The binder covered a largely helical face of its target, a DUF4893 domain-containing protein from an Alphaproteobacteria bacterium. This surface mixed exposed aromatic and aliphatic side chains with acidic and basic ones, and was bordered by loops. The binder, an 89-residue minibinder, lay against it with its first and third helices.

Target sequence: MRGLLLLFLLFLTPFDAAARPANHDVEDLGAVAGAVLACGAYKPLYQFEEILSRYFANTSANDVEEETLMRRYASSKASTFRVMRRRGDNCGSTVSEFSRSKFFSFELYSDGSLRDPNGKFFYPRGRNGLAKDARKIYPAPRGR

Starting binder sequence: MKKLSEYEKNKKLSKLLKKLAKDITALLPDLKKKKETPEEARERMEKIEEKYLKKFKEKLDGDEEYLWRFRKMQKFMEDDLDVVLEDLE

Predicted starting complex, target first:
Amino acid sequence: MRGLLLLFLLFLTPFDAAARPANHDVEDLGAVAGAVLACGAYKPLYQFEEILSRYFANTSANDVEEETLMRRYASSKASTFRVMRRRGDNCGSTVSEFSRSKFFSFELYSDGSLRDPNGKFFYPRGRNGLAKDARKIYPAPRGR
Amino acid sequence: MKKLSEYEKNKKLSKLLKKLAKDITALLPDLKKKKETPEEARERMEKIEEKYLKKFKEKLDGDEEYLWRFRKMQKFMEDDLDVVLEDLE
Repeated sequence: MRGLLLLFLLFLTPFDAAARPANHDVEDLGAVAGAVLACGAYKPLYQFEEILSRYFANTSANDVEEETLMRRYASSKASTFRVMRRRGDNCGSTVSEFSRSKFFSFELYSDGSLRDPNGKFFYPRGRNGLAKDARKIYPAPRGR
Repeated sequence: MKKLSEYEKNKKLSKLLKKLAKDITALLPDLKKKKETPEEARERMEKIEEKYLKKFKEKLDGDEEYLWRFRKMQKFMEDDLDVVLEDLE
């Protein structure tokens, strides 16, 4: 009778914590990027990295911390690239899942500010608000 | 003399980065087919980077935020090529 442990579905009701990326760790971000690099998907990778570079700058306390984050990311990316090149892969699935990263839903502003999908801002160091003339530059405005 | 809006500056930067990325990634097919050595590819990458830094200075010189973005993306593209080259060596 206990084989009906139903359905964890009720205990899998949406965790709002799951709306936060599973990739808190810089190494997790690097690993995903390394898999994408091994697939040769450079365009989405560089779009992701444009946002990520600003995120590292805006969430670190100083240049040394920022450089440390960048180095950890790059090391993890290189390690994962080497593994993925040797094992073959599911590149369609890998790139598709990567394109759903929360970083593609960030907004980037012309003053270097970011806004995450939940509306939280991350300002360049030394700031606590958008510059008066800041404009959203990513996602690109539609049309002209 | 006309001031560029932030929107116009971003369009110029995005266009430059797209072309830089295209030129750097175009090095990879010849490497994978062994038509070119890793050393030759690095020399070409350096020339490509010089070309686009010059174009950046012509179009966007004096803008610290846009220079910062250009340099960060250039660094990522360099690192990616180096990782690929080390794996082929």

All structures and binding outcomes described here were computed, and none was measured. Each variant was built on, and compared with, the best design up to that point, termed the parent.

## Variant 1: L28F/K72R/D80Q

In the starting binder, Leu28 on helix 1 rested against target Tyr42, while Lys72 on helix 3 touched target Ser53 and formed a salt bridge with Glu66. Binder Asp80, also on helix 3, contacted target Leu37, hydrogen-bonded to Tyr46 and paired with Lys77, despite lying near the acidic Glu49. Engineered into the parent, L28F/K72R/D80Q was predicted to loosen binding greatly.

Phe28 still met target Tyr42, and Arg72 kept its partners while adding target Met70. Gln80 hydrogen-bonded to target Tyr46 and Lys77 but, being neutral, could not form the salt bridge. That loss was a plausible cause, although this variant could not separate the three mutations. None was retained.

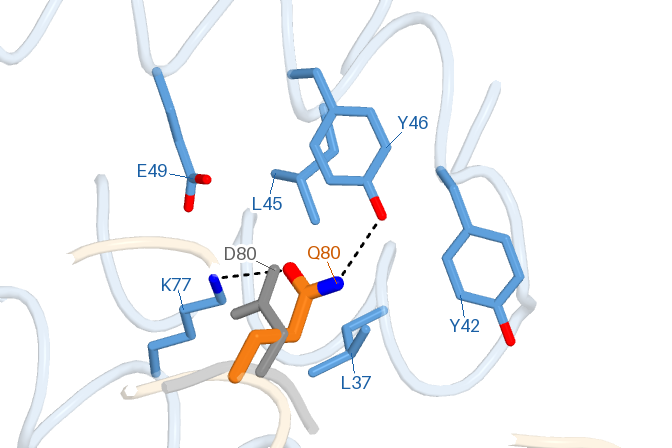
D80Q is shown with the old side chain in gray, the new one in orange, and target residues including Tyr46, Glu49 and Lys77 in blue. Only one of the repeated predictions is pictured each time, with dashes for its possible hydrogen bonds; the description keeps to bonds found in a majority of the models.

## Variant 2: F76I

Binder Phe76, on helix 3, lay against target Glu49, Ser53, Met70 and Tyr73. Once F76I was introduced, the modelled interaction strengthened.

Ile76 kept target Glu49 and Met70, gave up Ser53 and Tyr73, and reached Tyr46. Elsewhere, binder Glu65 came into contact with target Asp111. The compact, branched side chain may have fitted this site better than a broad ring while preserving hydrophobic contact. This variant became the parent.

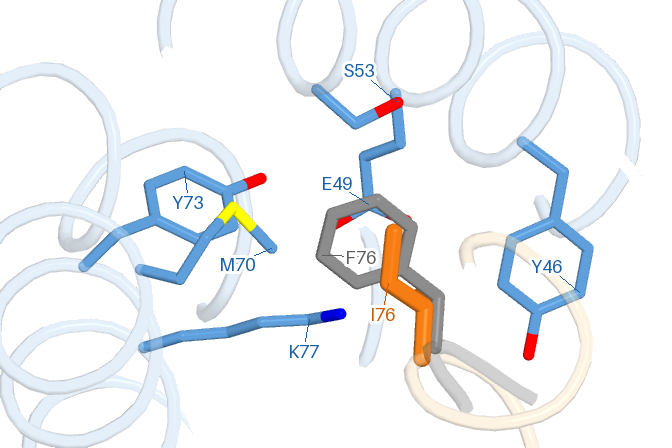
F76I is shown with target Tyr46, Glu49, Ser53, Met70, Tyr73 and Lys77.

## Variant 3: T25A

Thr25, on binder helix 1, touched target Tyr42. Under T25A, the predicted affinity hardly moved.

Ala25 had no stable contact with the target, and binder Leu28 also lost touch with Tyr42. These contacts apparently contributed little in this parent, or alanine's preference for helices offset their loss. Thr25 was kept.

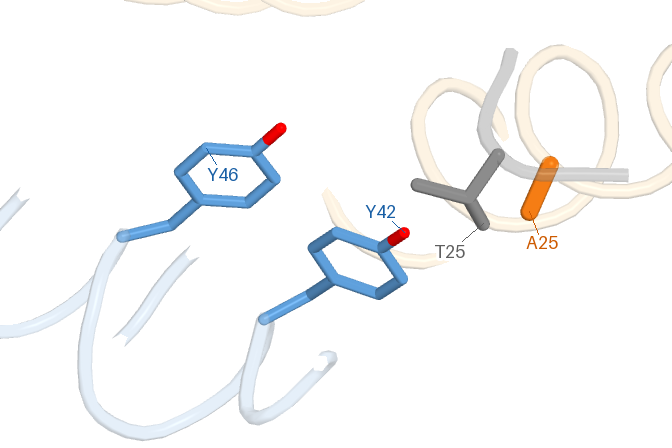
T25A is shown with target Tyr42 and Tyr46.

## Variant 4: R69F

Arg69, on binder helix 3, formed a salt bridge with target Glu50. Modelling indicated that R69F weakened the interface severely.

Phe69 lay against target Glu50 and Arg54, and the binder shifted on the target. Binder Asn10 moved its hydrogen bond from the backbone of target Ile137 to that of Ser110, and binder Glu6 lost contact with target Ser110 and Arg135. A nonpolar ring between charged residues was probably a poor substitute for an ion pair. The mutation was discarded.

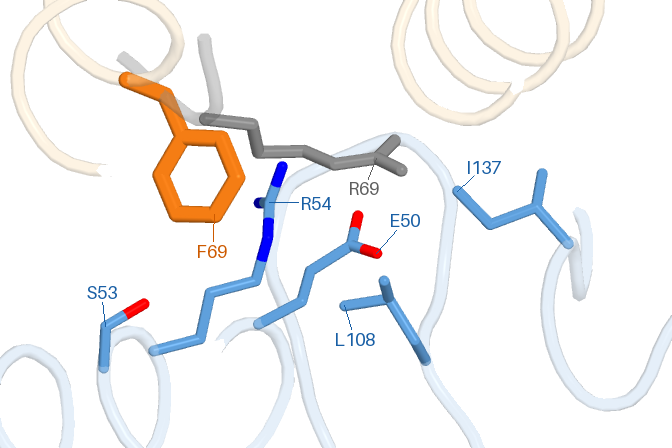
R69F is shown with target residues including Glu50, Ser53 and Arg54.

## Variant 5: D80Q

The D80Q mutation was next made alone, at the binder aspartate that touched target Leu37, hydrogen-bonded to Tyr46 and paired with Lys77. Benchmarked against the parent, this variant ranked far lower for predicted binding.

Gln80 kept target Leu37 and hydrogen-bonded to Lys77, but both the salt bridge and the hydrogen bond to Tyr46 were absent. Binder Ile76 also lost target Tyr46. Any relief of repulsion from target Glu49 seemed to be outweighed by the loss of a short, charged side chain. D80Q could therefore have accounted for much of the decline in variant 1, and Asp80 stayed.

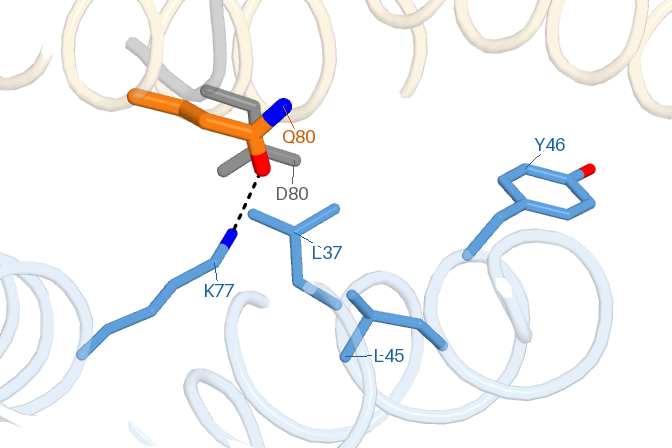
D80Q is shown with target Leu37, Leu45, Tyr46 and Lys77.

## Variant 6: K22S/V83S/L85I

Binder Val83, near the end of helix 3, sat against target Ala78 and Phe81, whereas binder Lys22 and Leu85 had no persistent target contacts. The computed effect of K22S/V83S/L85I on binding was unfavorable.

Ser83 touched only target Phe81, and Ser22 and Ile85 remained out of contact. The hydrogen bond from binder Asn10 to target Ile137 also disappeared. Placing a small polar group on a hydrophobic patch was the most direct explanation, but effects of the other mutations on the binder's helices could not be excluded. The parent was unchanged.

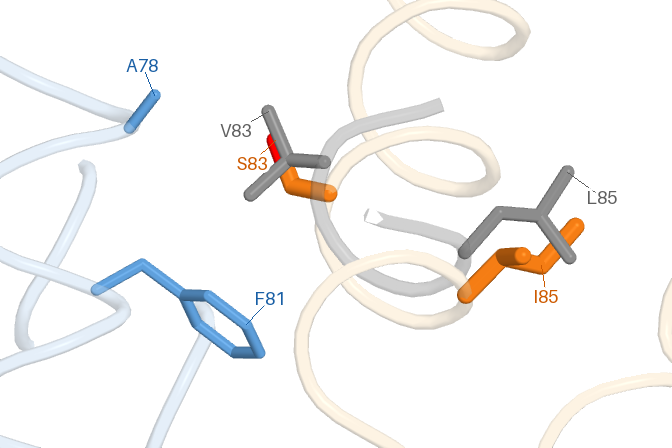
V83S and L85I are shown with target Ala78 and Phe81.

## Variant 7: S14K/L28F/K32R

Along binder helix 1, Ser14 had no regular partner, Leu28 contacted target Tyr42, and Lys32 only grazed target Arg85. Added to the parent, S14K/L28F/K32R was predicted to tighten binding.

Lys14 formed a salt bridge with target Glu50, Phe28 rested on Tyr42, and Arg32 lay against Arg85 despite their shared charge. Binder Thr25 gained target Tyr46, while binder Val84 lost target Phe81. The new ion pair and the larger aromatic surface may both have helped, though no mutation was tested separately. All three were carried forward.

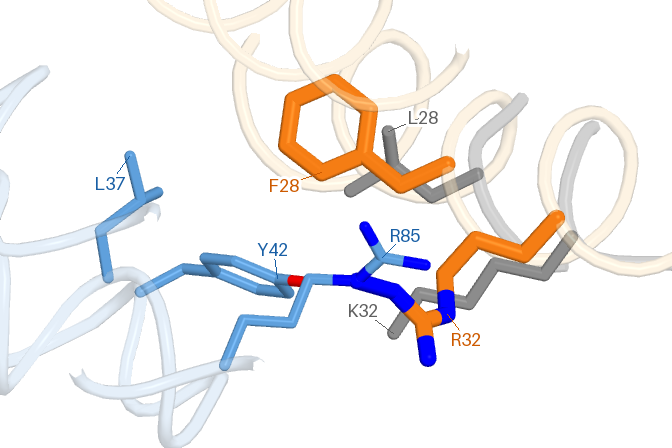
L28F and K32R are shown with target Leu37, Tyr42 and Arg85.

## Variant 8: T25A

T25A was repeated in the new parent, in which binder Thr25 touched both Tyr42 and Tyr46 of the target. With the mutation introduced, the modelled interaction weakened.

Ala25 again made no stable contact. Binder Asp80 also stopped packing against target Tyr46, and binder Arg32 left target Arg85. The contrast with variant 3 suggested that threonine mattered more once it reached both tyrosines, so the cost of a mutation could depend on its surroundings. Thr25 was retained.

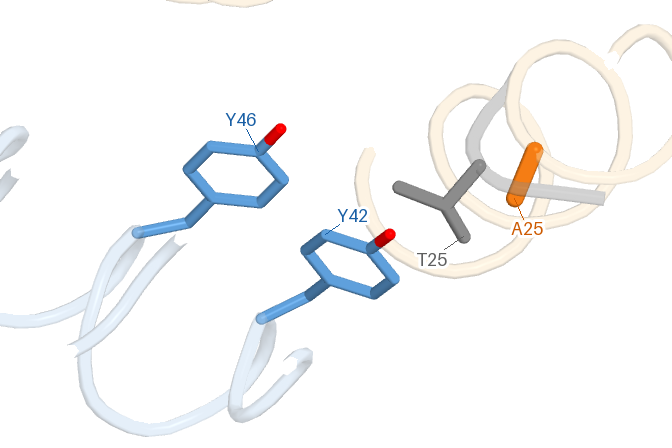
T25A is shown beside target Tyr42 and Tyr46.

## Variant 9: T37S

Binder Thr37 lay in a loop and had no lasting contact with the target. Under T37S, the computed affinity stayed about the same.

Ser37 likewise made no contact, and the only gain was between binder Glu6 and target Arg135. Removing a methyl group away from the interface would be expected to matter little. The mutation was not adopted.

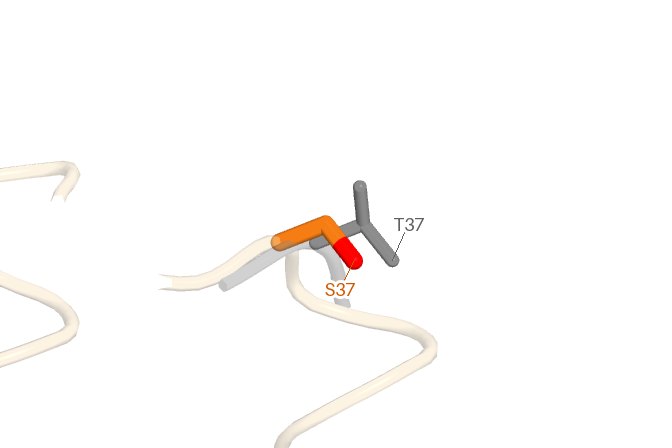
T37S is shown with no target residue close enough to be drawn.

## Variant 10: K18Q/A21Y/R32E

On binder helix 1, Lys18 had no consistent partner, Ala21 touched target Tyr46, and Arg32 lay against target Arg85. The model indicated that K18Q/A21Y/R32E weakened the interface.

Gln18 brushed target Lys43, Tyr21 contacted Tyr42, Lys43 and Tyr46, and Glu32 formed a salt bridge with Arg85. These apparent gains did not explain the result. Binder Thr25 did lose target Tyr46, so the bulky Tyr21 may have disturbed packing there, but its effect was not isolated. All three mutations were dropped.

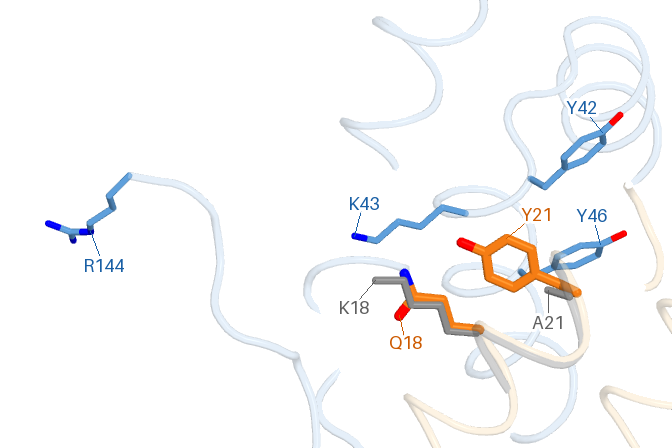
A21Y and K18Q are shown with target Tyr42, Lys43, Tyr46 and Arg144.

## Variant 11: E6L/Y7M/I76V

Early in binder helix 1, Glu6 touched target Ser110, and Tyr7 contacted target Ile137 and hydrogen-bonded to the backbone of Lys136. Binder Ile76 lay against target Tyr46, Glu49 and Met70. Compared with the parent, E6L/Y7M/I76V ranked far lower for predicted binding.

Leu6 touched target Ser110 and Asp133, while Met7 touched Arg135 and Ile137 without the hydrogen bond. The shorter Val76 no longer reached target Met70. Reduced polar contact with the target loops and poorer filling at position 76 could each have contributed. The variant was set aside.

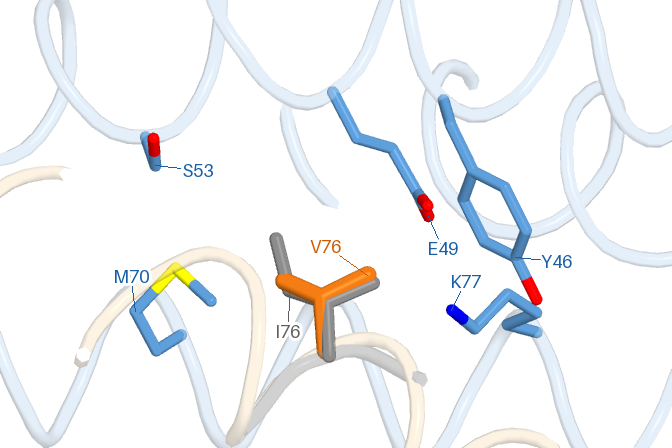
I76V is shown with target Tyr46, Glu49, Ser53, Met70 and Lys77.

## Variant 12: R69F

R69F was tested again, now in a parent where binder Lys14 as well as Arg69 paired with target Glu50. Its computed effect on binding was strongly unfavorable.

Phe69 again lay against target Glu50 and Arg54, and binder Glu65 and Trp68 both lost their interactions with Arg54. Modest gains in packing elsewhere did not compensate. Lys14 apparently could not stand in for Arg69, and the ring may also have disrupted the neighboring contacts. Arg69 was kept.

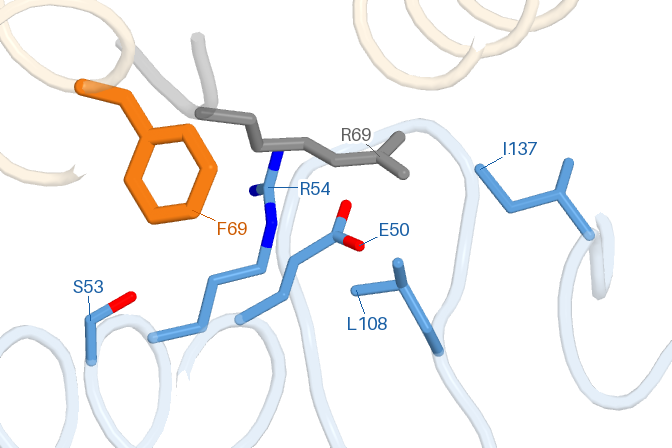
R69F is shown with target Glu50, Ser53, Arg54, Leu108 and Ile137.

## Variant 13: P29S

Binder Pro29, in helix 1, made no sustained contact with the target. Built into the parent, P29S was predicted to loosen binding.

Ser29 made no contact either, but binder Lys14, Thr25 and Arg32 lost their packing against target Glu50, Tyr46 and Arg85, respectively. Proline restricts the backbone and often bends a helix, so it may have held these side chains in position. Pro29 remained.

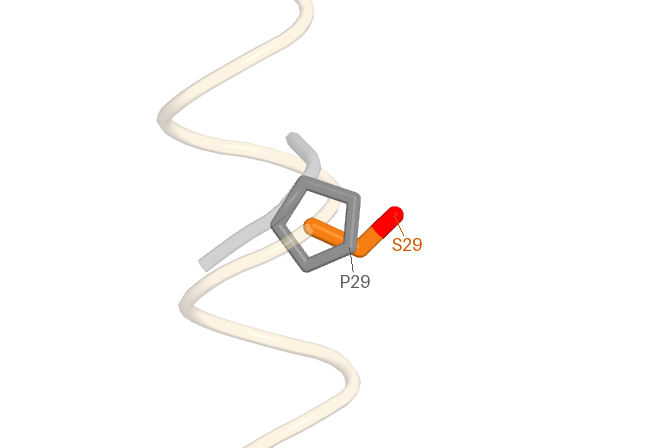
P29S is shown without target residues, as none was near enough to be drawn.

## Variant 14: R32Y

Binder Arg32 lay against target Arg85, placing two positive charges close together. Once R32Y was introduced, the modelled interaction strengthened.

Tyr32 kept the contact with target Arg85, and binder Glu6 regained target Arg135. Tyrosine probably preserved the packing while removing the repulsion, and an aromatic ring can also interact favorably with a guanidinium group. This variant became the parent.

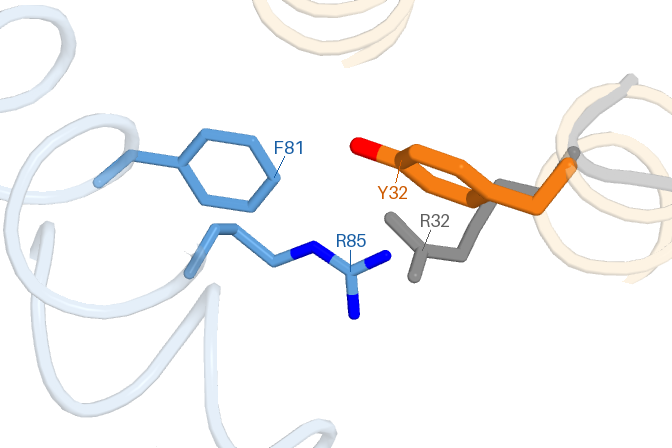
R32Y is shown with target Phe81 and Arg85.

## Variant 15: D87Y

Binder Asp87, at the end of helix 3, touched target Phe81 and formed a salt bridge with Arg85. Under D87Y, the predicted affinity was essentially unchanged.

Tyr87 lay against target Phe81, Arg82 and Arg85, and binder Tyr32 and Val84 both gained Phe81. Broader packing appeared to balance the lost ion pair. Asp87 was left in place.

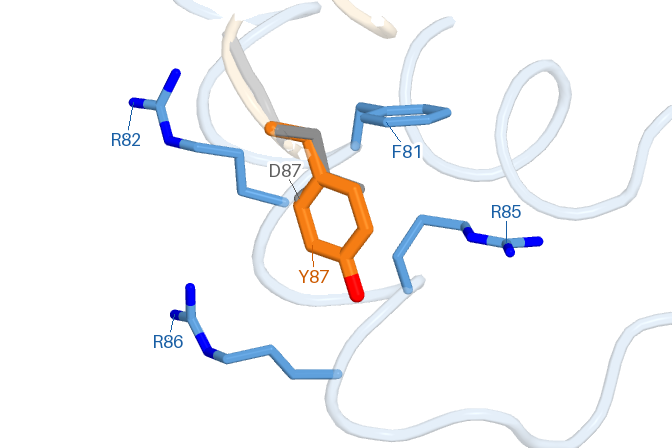
D87Y is shown with target Phe81, Arg82, Arg85 and Arg86.

## Variant 16: D80L

Binder Asp80 touched target Leu37 and Tyr46, hydrogen-bonded to the latter, and paired with Lys77 near Glu49. Modelling indicated that D80L weakened the interface severely.

Leu80 contacted only target Lys77 and Ala78, and the binder was displaced. Binder Glu6, Tyr7 and Asn10 lost interactions with target Ser110, Pro141 and Ile137, respectively. Leucine could supply neither the hydrogen bond nor the charge, and together with D80Q this suggested that the carboxylate anchored helix 3. The mutation was rejected.

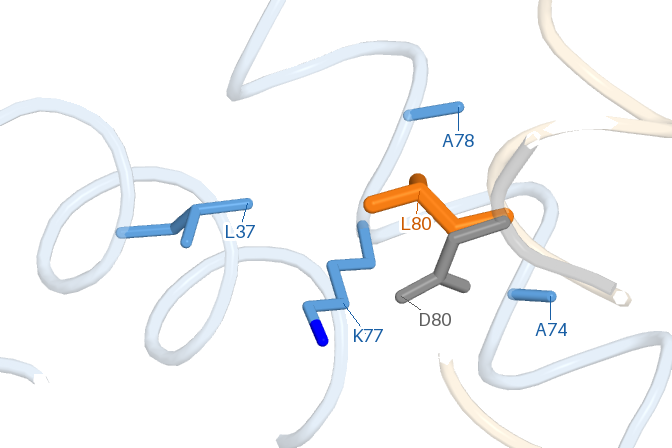
D80L is shown, with the old binder laid onto the new pose, beside target Leu37, Ala74, Lys77 and Ala78.

## Final design and interface requirements

The best design was variant 14, which carried S14K/L28F/K32Y/F76I relative to the starting binder. It ranked far above the start for predicted binding, and its interface was modelled with confidence.

Final binder sequence: MKKLSEYEKNKKLKKLLKKLAKDITALFPDLYKKKETPEEARERMEKIEEKYLKKFKEKLDGDEEYLWRFRKMQKIMEDDLDVVLEDLE

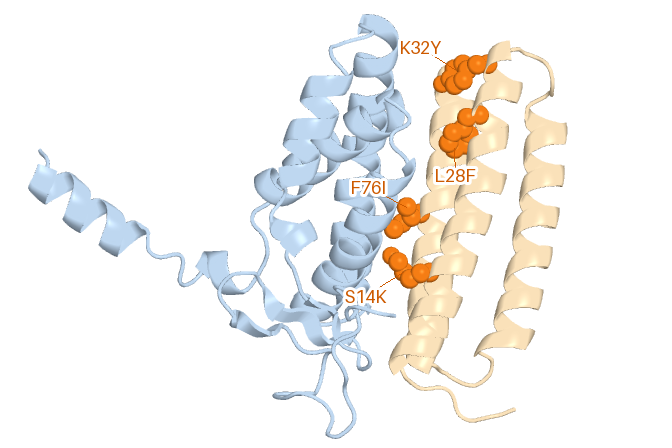
The whole final complex is shown with the target in pale blue, the binder in pale orange, and side chains that differ from the start as orange spheres.

On binder helix 3, the predictions favored an aspartate at position 80 to engage target Tyr46 and Lys77, and an arginine at 69 to pair with target Glu50. Isoleucine was preferred to phenylalanine at 76, against target Tyr46 and Met70. Valine at 83 appeared suited to target Ala78 and Phe81, while position 87 accepted either aspartate or tyrosine. Binder Glu65, Trp68, Met73 and Met77 also lined the interface but were not varied.

On helix 1, the predictions favored threonine at 25 once it reached target Tyr42 and Tyr46, proline at 29, and tyrosine over arginine at 32, facing target Arg85. Binder Lys14 and Phe28, facing target Glu50 and Tyr42, were supported only as part of a combination. The clearest changes to avoid were the neutral replacements tried at 80 and phenylalanine at 69. Less certainly, because they came with other mutations, the predictions disfavored a bulky residue at 21, valine at 76, serine at 83, and nonpolar replacements of binder Glu6 and Tyr7.